A nanobody against a Lysobacter TetR family regulator

The target is a TetR family transcriptional regulator from Lysobacter, possibly a single domain of the full protein. Its binding site is a largely helical surface that continues into the C-terminal loop.

Target sequence: MDAKDAFQEGQLTAMQWALLALIEASPSRDSICATALRGVAAHDERYRQSDHSPAVREEFLKGLHTVADLLFAPRGNT

The binder is a nanobody of 119 residues, with this starting sequence: QVQLQESGGGLVQAGGSLRLSCAASGITFSMKALAWYRQTPGKQRERIAIIGNDDIPYYVDSVKGRFTISRDDAKNTMYLQMNSLIPEDTAVYYCNLIRTDRGVLENFWGRGTQVTVSS

Structure prediction before any mutation:
Amino acid sequence: MDAKDAFQEGQLTAMQWALLALIEASPSRDSICATALRGVAAHDERYRQSDHSPAVREEFLKGLHTVADLLFAPRGNT
Amino acid sequence: QVQLQESGGGLVQAGGSLRLSCAASGITFSMKALAWYRQTPGKQRERIAIIGNDDIPYYVDSVKGRFTISRDDAKNTMYLQMNSLIPEDTAVYYCNLIRTDRGVLENFWGRGTQVTVSS
Repeated sequence: MDAKDAFQEGQLTAMQWALLALIEASPSRDSICATALRGVAAHDERYRQSDHSPAVREEFLKGLHTVADLLFAPRGNT
Repeated sequence: QVQLQESGGGLVQAGGSLRLSCAASGITFSMKALAWYRQTPGKQRERIAIIGNDDIPYYVDSVKGRFTISRDDAKNTMYLQMNSLIPEDTAVYYCNLIRTDRGVLENFWGRGTQVTVSS
């Protein structure tokens, strides 16, 4: 990983943790997560149907789902 | 078929410690978020700790500093170390695996393990 990639990872990490804190504090969490997951689904489909290489598609989808798993995990259920 | 199984629960005196384990079959923990939830009778199940694939944990305030979540993806197992237990920690503890695929978030649950903290 070169220095430019590490810089970007630092930016993404900071943004991910800030978003988690905001999502967890919001009274509209369920609505926010549902809207965000629709966007995740659209980008997932776009990349699966793209002419990128299989390796590029796989890495994009991993990144997309890894962040979604963390940010949108249920707070609790009934 | 996905199965999660908790172990390590039991009865312990206040101030004591327990270590919970969760093992999975039919799915790997790699690249997924893992969480511990707990539930007392008549209340909603609450998430108390979550850990991403980067090994960075997040805790609710009531357990921060006392509980430690960890994962060992090579063994397909996660853990919850519970220290300085108090009677209010008495609950059924559930492990949870979170998987997002195609914008659909799926939760996989274990059957739960009882933790009872006596004074």

Residues are numbered sequentially along each chain, without an antibody numbering scheme. Every structure and every verdict here comes from computation, and none from a binding experiment.

In the starting model, the nanobody's CDR2 lies against a hydrophobic patch formed by target Trp17, Leu20 and Leu70. CDR3 reaches from target Asp44 and Arg48 to the stretch around Asp69, which CDR1 also touches. Framework residues meet the target's terminal loop. Each mutant is compared with the baseline, the best design up to that point.

The mutant G103Q comes out behind in the prediction. In the baseline, Gly103 of CDR3 just grazes target Leu37, Val40 and Ala41. With glutamine there, the nanobody cannot be placed reliably, so no new contacts can be described. A plausible inference is that the loop passes too close to the target helix to accommodate a long side chain.

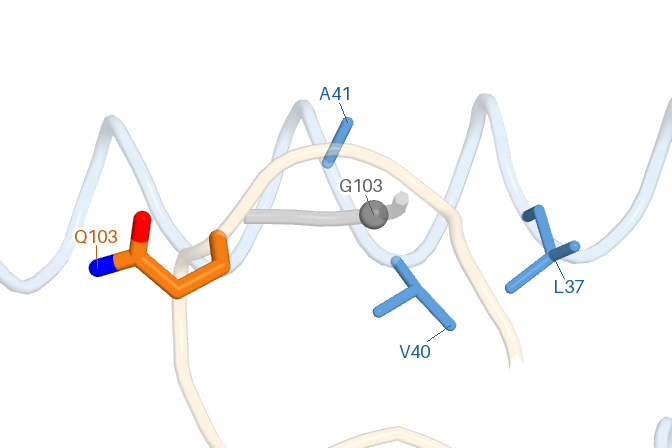
G103Q laid onto the baseline pose, with the old residue in gray, the new one in orange, and target Leu37, Val40 and Ala41 in blue. The close-ups each come from a single predicted structure, whose polar contacts are dashed; the text follows the consensus of the predictions, so the two can differ.

The double replacement A33W/L105M is predicted to destabilize the complex. Ala33 in CDR1 ordinarily rests against target Asp69, and Leu105 in CDR3 against target Phe72, but the mutant has no dependable binding geometry. An indole in place of a methyl group could crowd the interface, although the two replacements cannot be judged separately.

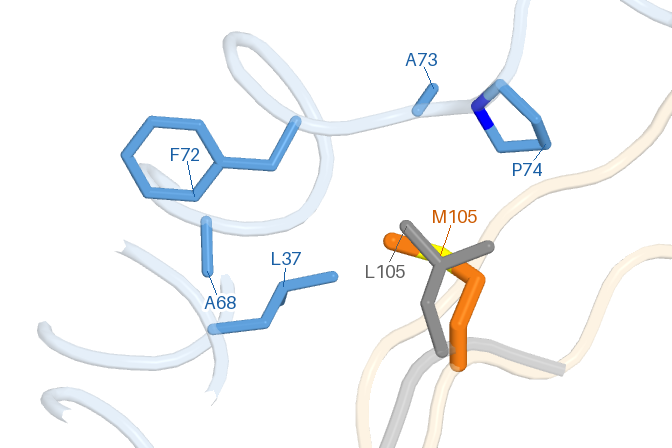
The L105M replacement with target Leu37, Ala68, Phe72, Ala73 and Pro74.

Y58F/D101N finishes about level with the baseline. In CDR2, Phe58 keeps the tyrosine's contacts with target Trp17 and Leu20 and adds Leu70. In CDR3, Asp101 has a salt bridge to target Arg48 but also sits near the like charge of target Asp44, whereas neutral Asn101 only brushes target Arg48 and His65. Binder Arg102 meanwhile gains a salt bridge to target Glu45 and stops packing against Asp44. The gains and losses may cancel, and neither replacement is kept.

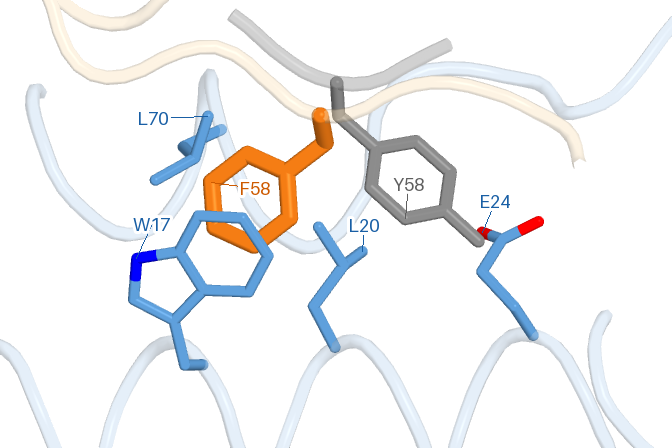
The Y58F replacement with target Trp17, Leu20, Glu24 and Leu70.

With G103M, the design falls behind in the prediction. Methionine might seem a good partner for target Leu37, Val40 and Ala41, the nonpolar residues that the glycine skims, yet the model finds no convincing placement for the mutant. Since a flexible hydrophobic chain fares like a polar one, space seems more limiting than polarity.

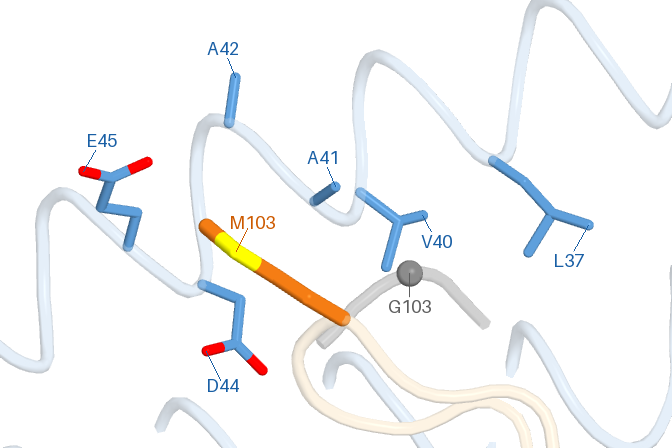
G103M superimposed on the baseline pose, beside target Leu37, Val40, Ala41, Ala42, Asp44 and Glu45.

G103Y is also predicted to destabilize the complex. A rigid aromatic ring replaces the glycine at its light contact with the target helix, and the docking again becomes uncertain. Besides adding bulk, the replacement may deny CDR3 a backbone conformation that glycine adopts easily.

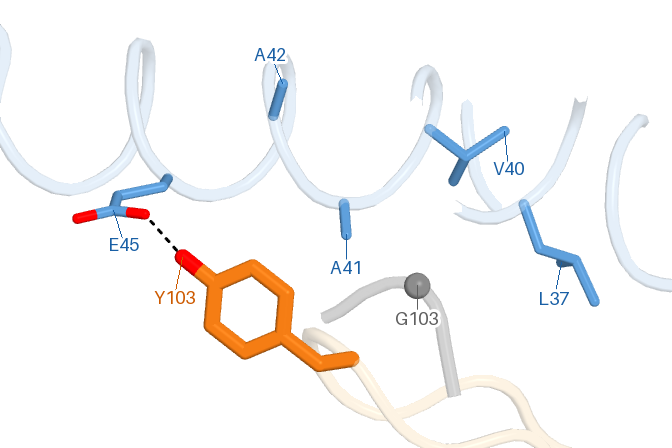
G103Y with target Leu37, Val40, Ala41, Ala42 and Glu45.

Y58H leaves the prediction essentially unchanged. The binder's His58 lies against target Trp17 and Leu20, just as the tyrosine does. Together with the phenylalanine mutant, this suggests that a flat ring serves here and that the phenolic hydroxyl adds little. The baseline retains tyrosine.

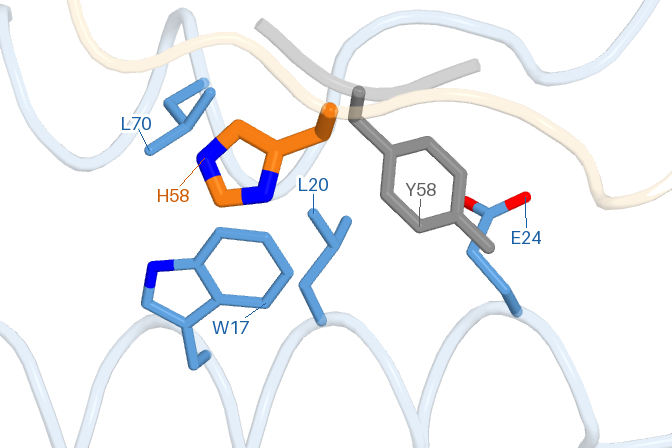
Y58H with target Trp17, Leu20, Glu24 and Leu70.

A33T comes out neither ahead nor behind. Thr33 preserves the alanine's packing against target Asp69 and adds a hydrogen bond to it. Elsewhere, binder Asn53 gains a hydrogen bond to target Thr66 and binder Tyr58 reaches target Leu70, while binder Ile56 loses target Trp17. New hydrogen bonds need not bring a net gain, since polar groups give up water to form them. The replacement is not adopted.

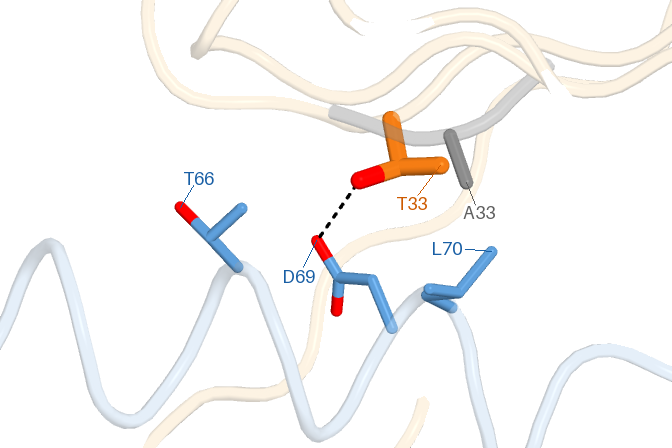
A33T with target Thr66, Asp69 and Leu70.

The prediction puts D101W behind the baseline. Tryptophan removes the carboxylate that pairs with target Arg48, and the resulting complex is too uncertain to interpret. Because the earlier mutant carrying Asn101 loses that charge without an overall penalty, the likelier difficulty is a large hydrophobic ring beside the target's charged Asp44 and Arg48.

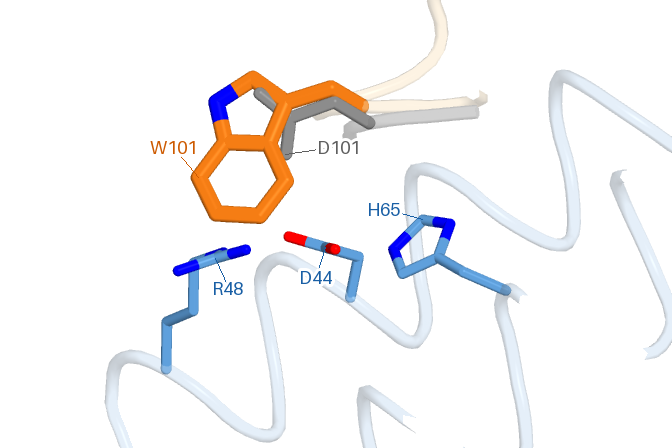
D101W with target Asp44, Arg48 and His65.

G103L is predicted to make the complex less stable. Leucine is chemically well matched to target Leu37, Val40 and Ala41, but the glycine's glancing contact gives way to no trustworthy arrangement at all. Matching hydrophobic surfaces presumably helps only where there is room for the added atoms.

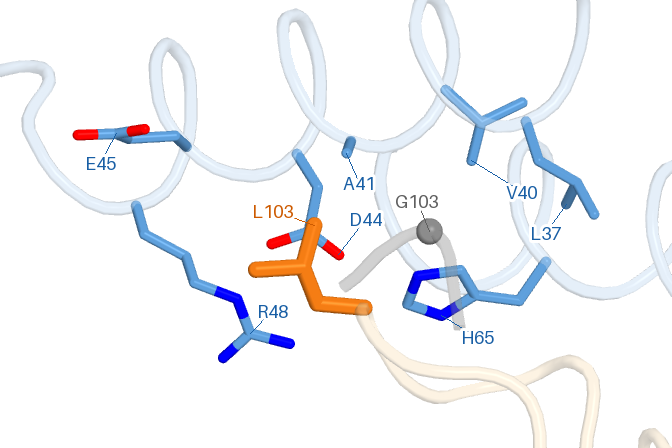
G103L laid onto the baseline pose, among target residues including Leu37, Val40, Ala41 and His65.

The pair A33T/D101V comes out behind in the prediction. In the baseline these positions touch target Asp69 and Arg48, respectively, and in the mutant their contacts cannot be assigned with confidence. A33T alone is neutral, which points to Val101 or to the combination. A branched, nonpolar side chain may be ill suited to the charged surroundings of binder position 101.

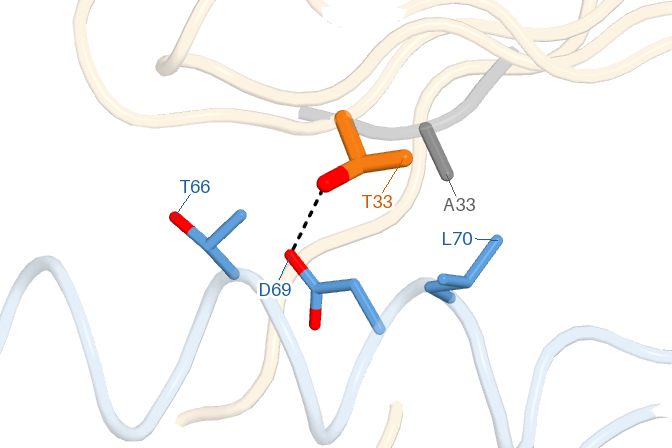
The A33T replacement of the double mutant, with target Thr66, Asp69 and Leu70.

N53G is predicted to stabilize the complex, and it becomes the new baseline. This CDR2 position makes only marginal contact with target Thr66, as either asparagine or glycine. The differences lie elsewhere: binder Tyr58 gains target Leu70, while binder Met31 and Ile56 lose their packing against target Lys62 and Trp17, respectively. These contacts do not explain the improvement, though glycine may let the CDR2 turn settle with less strain.

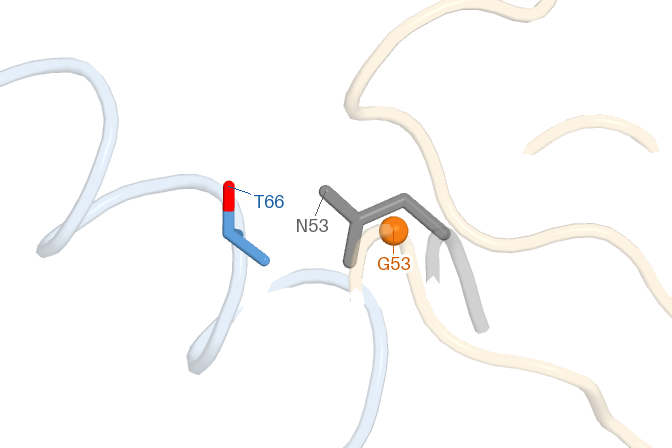
N53G with target Thr66.

On this new background, G103I comes out far behind in the prediction. Where the glycine lightly meets target Leu37, Val40 and Ala41, isoleucine leaves the model without a credible complex. Its side chain branches immediately next to the backbone, which could be especially awkward in a tight space, although the changed baseline prevents a strict comparison with the other replacements of Gly103.

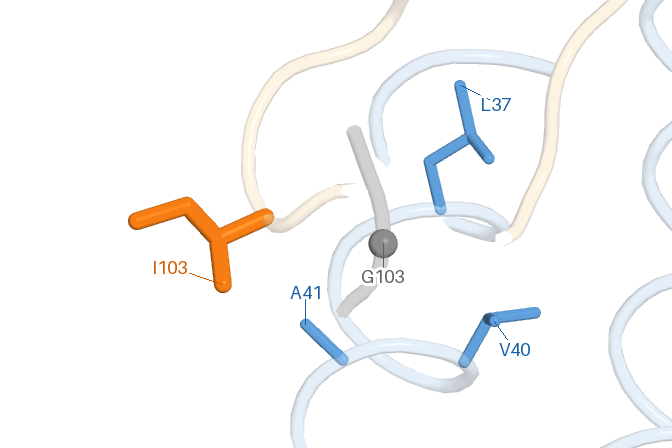
G103I superimposed on the baseline pose, beside target Leu37, Val40 and Ala41.

I50H is predicted to destabilize the complex severely. Ile50 in CDR2 makes an aliphatic contact with target Leu70, and with histidine no reliable binding mode emerges. The imidazole differs in both shape and polarity, so it probably fits poorly against the leucine and may bury nitrogen atoms without hydrogen-bond partners.

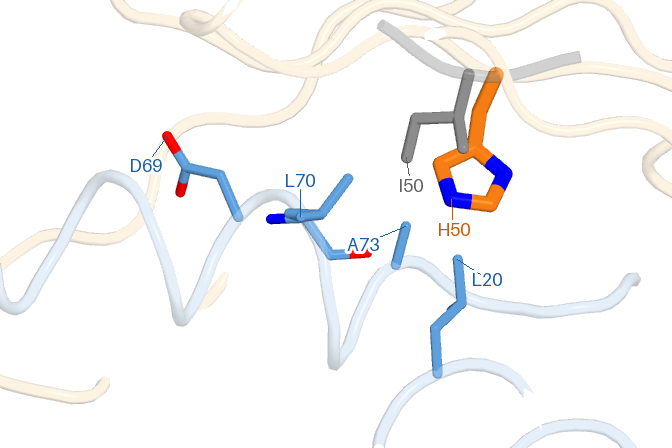
I50H with target Leu20, Asp69, Leu70 and Ala73.

P57V comes out ahead in the prediction and joins N53G in the baseline. Pro57 in CDR2 has no consistent contact with the target, whereas Val57 rests against target Trp17. Its neighbor Ile56 now packs against target Gln16, Trp17 and Leu70. In exchange, binder Tyr58 gives up target Trp17 and Leu70, and binder Tyr37 loses its packing against target Pro74. Removing the proline ring plausibly frees the backbone to present Ile56 to the hydrophobic patch, so the benefit may be partly indirect.

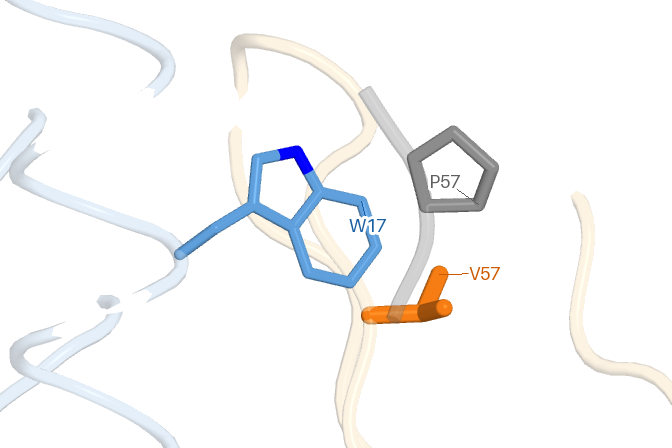
P57V with target Trp17.

R102H makes no appreciable difference to the prediction. Arg102 in CDR3 hydrogen-bonds through its backbone to target Asp44 and lies against both Asp44 and Arg48, despite sharing the latter's positive charge. His102 keeps the backbone bond and the contact with Arg48, to which it adds a hydrogen bond, but no longer packs against Asp44. Relief of repulsion may offset the lost packing. Arginine stays in the baseline.

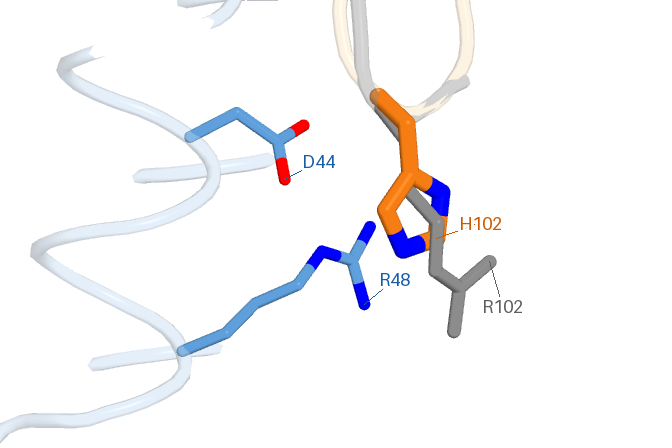
R102H with target Asp44 and Arg48.

D101S likewise runs about even with the baseline and is not carried forward. The small serine only skims target Asp44, Arg48 and His65, giving up both the aspartate's attraction to Arg48 and its repulsion from Asp44. A salt bridge made so close to a like charge appears to be worth little overall.

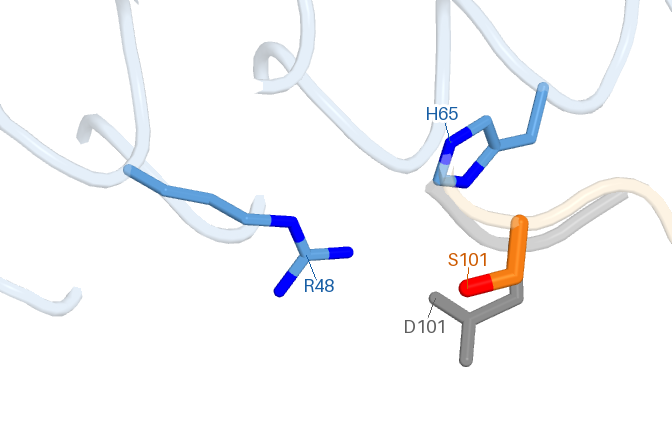
D101S with target Arg48 and His65.

For T100L, the prediction is a less stable complex. In the current baseline, Thr100 of CDR3 fits against target His65 and Ala68, with backbone hydrogen bonds to His65 and Asp69 and a side-chain hydrogen bond to Asp69. Leu100 retains only the packing against His65 and the backbone bond to Asp69. The disturbance spreads, as binder Ile98 loses target Asp69 and binder Asp101 disengages from target Asp44 and Arg48. The compact threonine and its hydroxyl seem to hold this stretch of CDR3 in position, and the residue is retained.

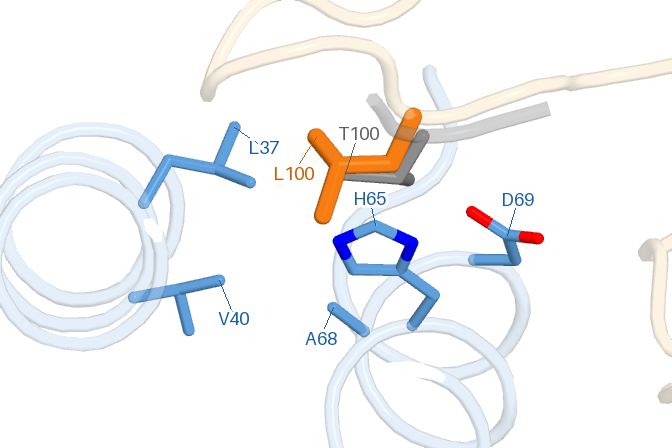
T100L with target Leu37, Val40, His65, Ala68 and Asp69.

L105V/N107Q comes out far ahead in the prediction, and both CDR3 replacements are kept. In the baseline, Leu105 touches target Leu37 and Phe72, while Asn107 scarcely reaches target Pro74. The shorter Val105 keeps only Leu37, and Gln107, longer by a methylene group, packs against Pro74. Trimming one side chain and extending the other may seat the loop more comfortably. These modest contact changes do not fully account for so large a gain, however, and neither replacement can be credited alone.

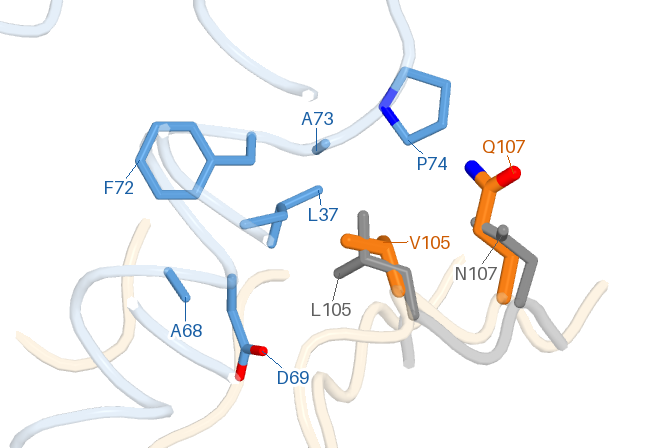
L105V/N107Q with target Leu37, Ala68, Asp69, Phe72, Ala73 and Pro74.

The best design of the series is therefore N53G/P57V/L105V/N107Q. It comes out far ahead of the starting nanobody in the prediction, and its interface is modelled with confidence.

Final sequence: QVQLQESGGGLVQAGGSLRLSCAASGITFSMKALAWYRQTPGKQRERIAIIGGDDIVYYVDSVKGRFTISRDDAKNTMYLQMNSLIPEDTAVYYCNLIRTDRGVVEQFWGRGTQVTVSS

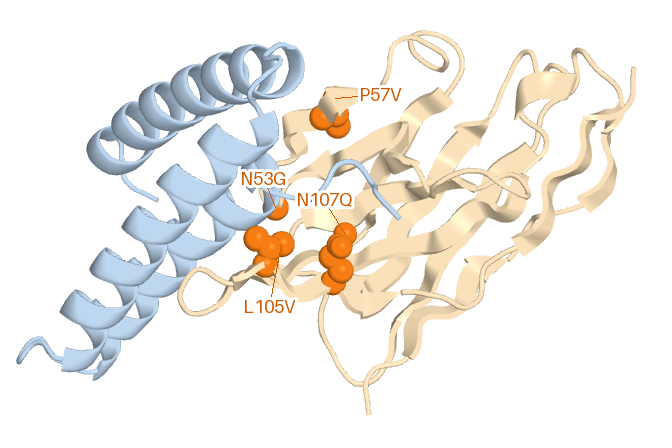
The final complex, with the target in pale blue, the nanobody in pale orange, and the side chains that differ from the start as orange spheres.

Taken together, the predictions favor a binder that covers the target's hydrophobic patch with aliphatic side chains from CDR2. In the final model, binder Ile50 meets target Leu70, and binder Ile56 meets target Thr13, Gln16, Trp17 and Leu70. Binder Tyr58 lies against target Leu20 and Glu24, at a position that accepts other rings on the starting background. Gly53 and Val57 are preferred, perhaps for their effect on loop shape, since neither has a firm target contact in the final complex.

Polar contacts surround this patch. Binder Asp54 hydrogen-bonds to target Gln16, and the backbone of binder Met31 to target Thr66. In the framework, Arg47 forms a salt bridge with target Glu24 and joins binder Tyr37 in hydrogen-bonding to the backbone of the target's terminal loop. These positions are never varied, so their importance is inferred from the structure alone.

In CDR3, the predictions favor threonine at 100, bonded to target Asp69, glycine at 103, and the combination of Val105 and Gln107 against target Leu37 and Pro74. Binder position 101 accepts small polar residues with or without a charge, 102 accepts arginine or histidine, and 33 in CDR1 accepts alanine or threonine. The choices to avoid, according to the predictions, are a sizeable side chain at 103, histidine at 50, leucine at 100, and tryptophan or probably other hydrophobic residues at 101.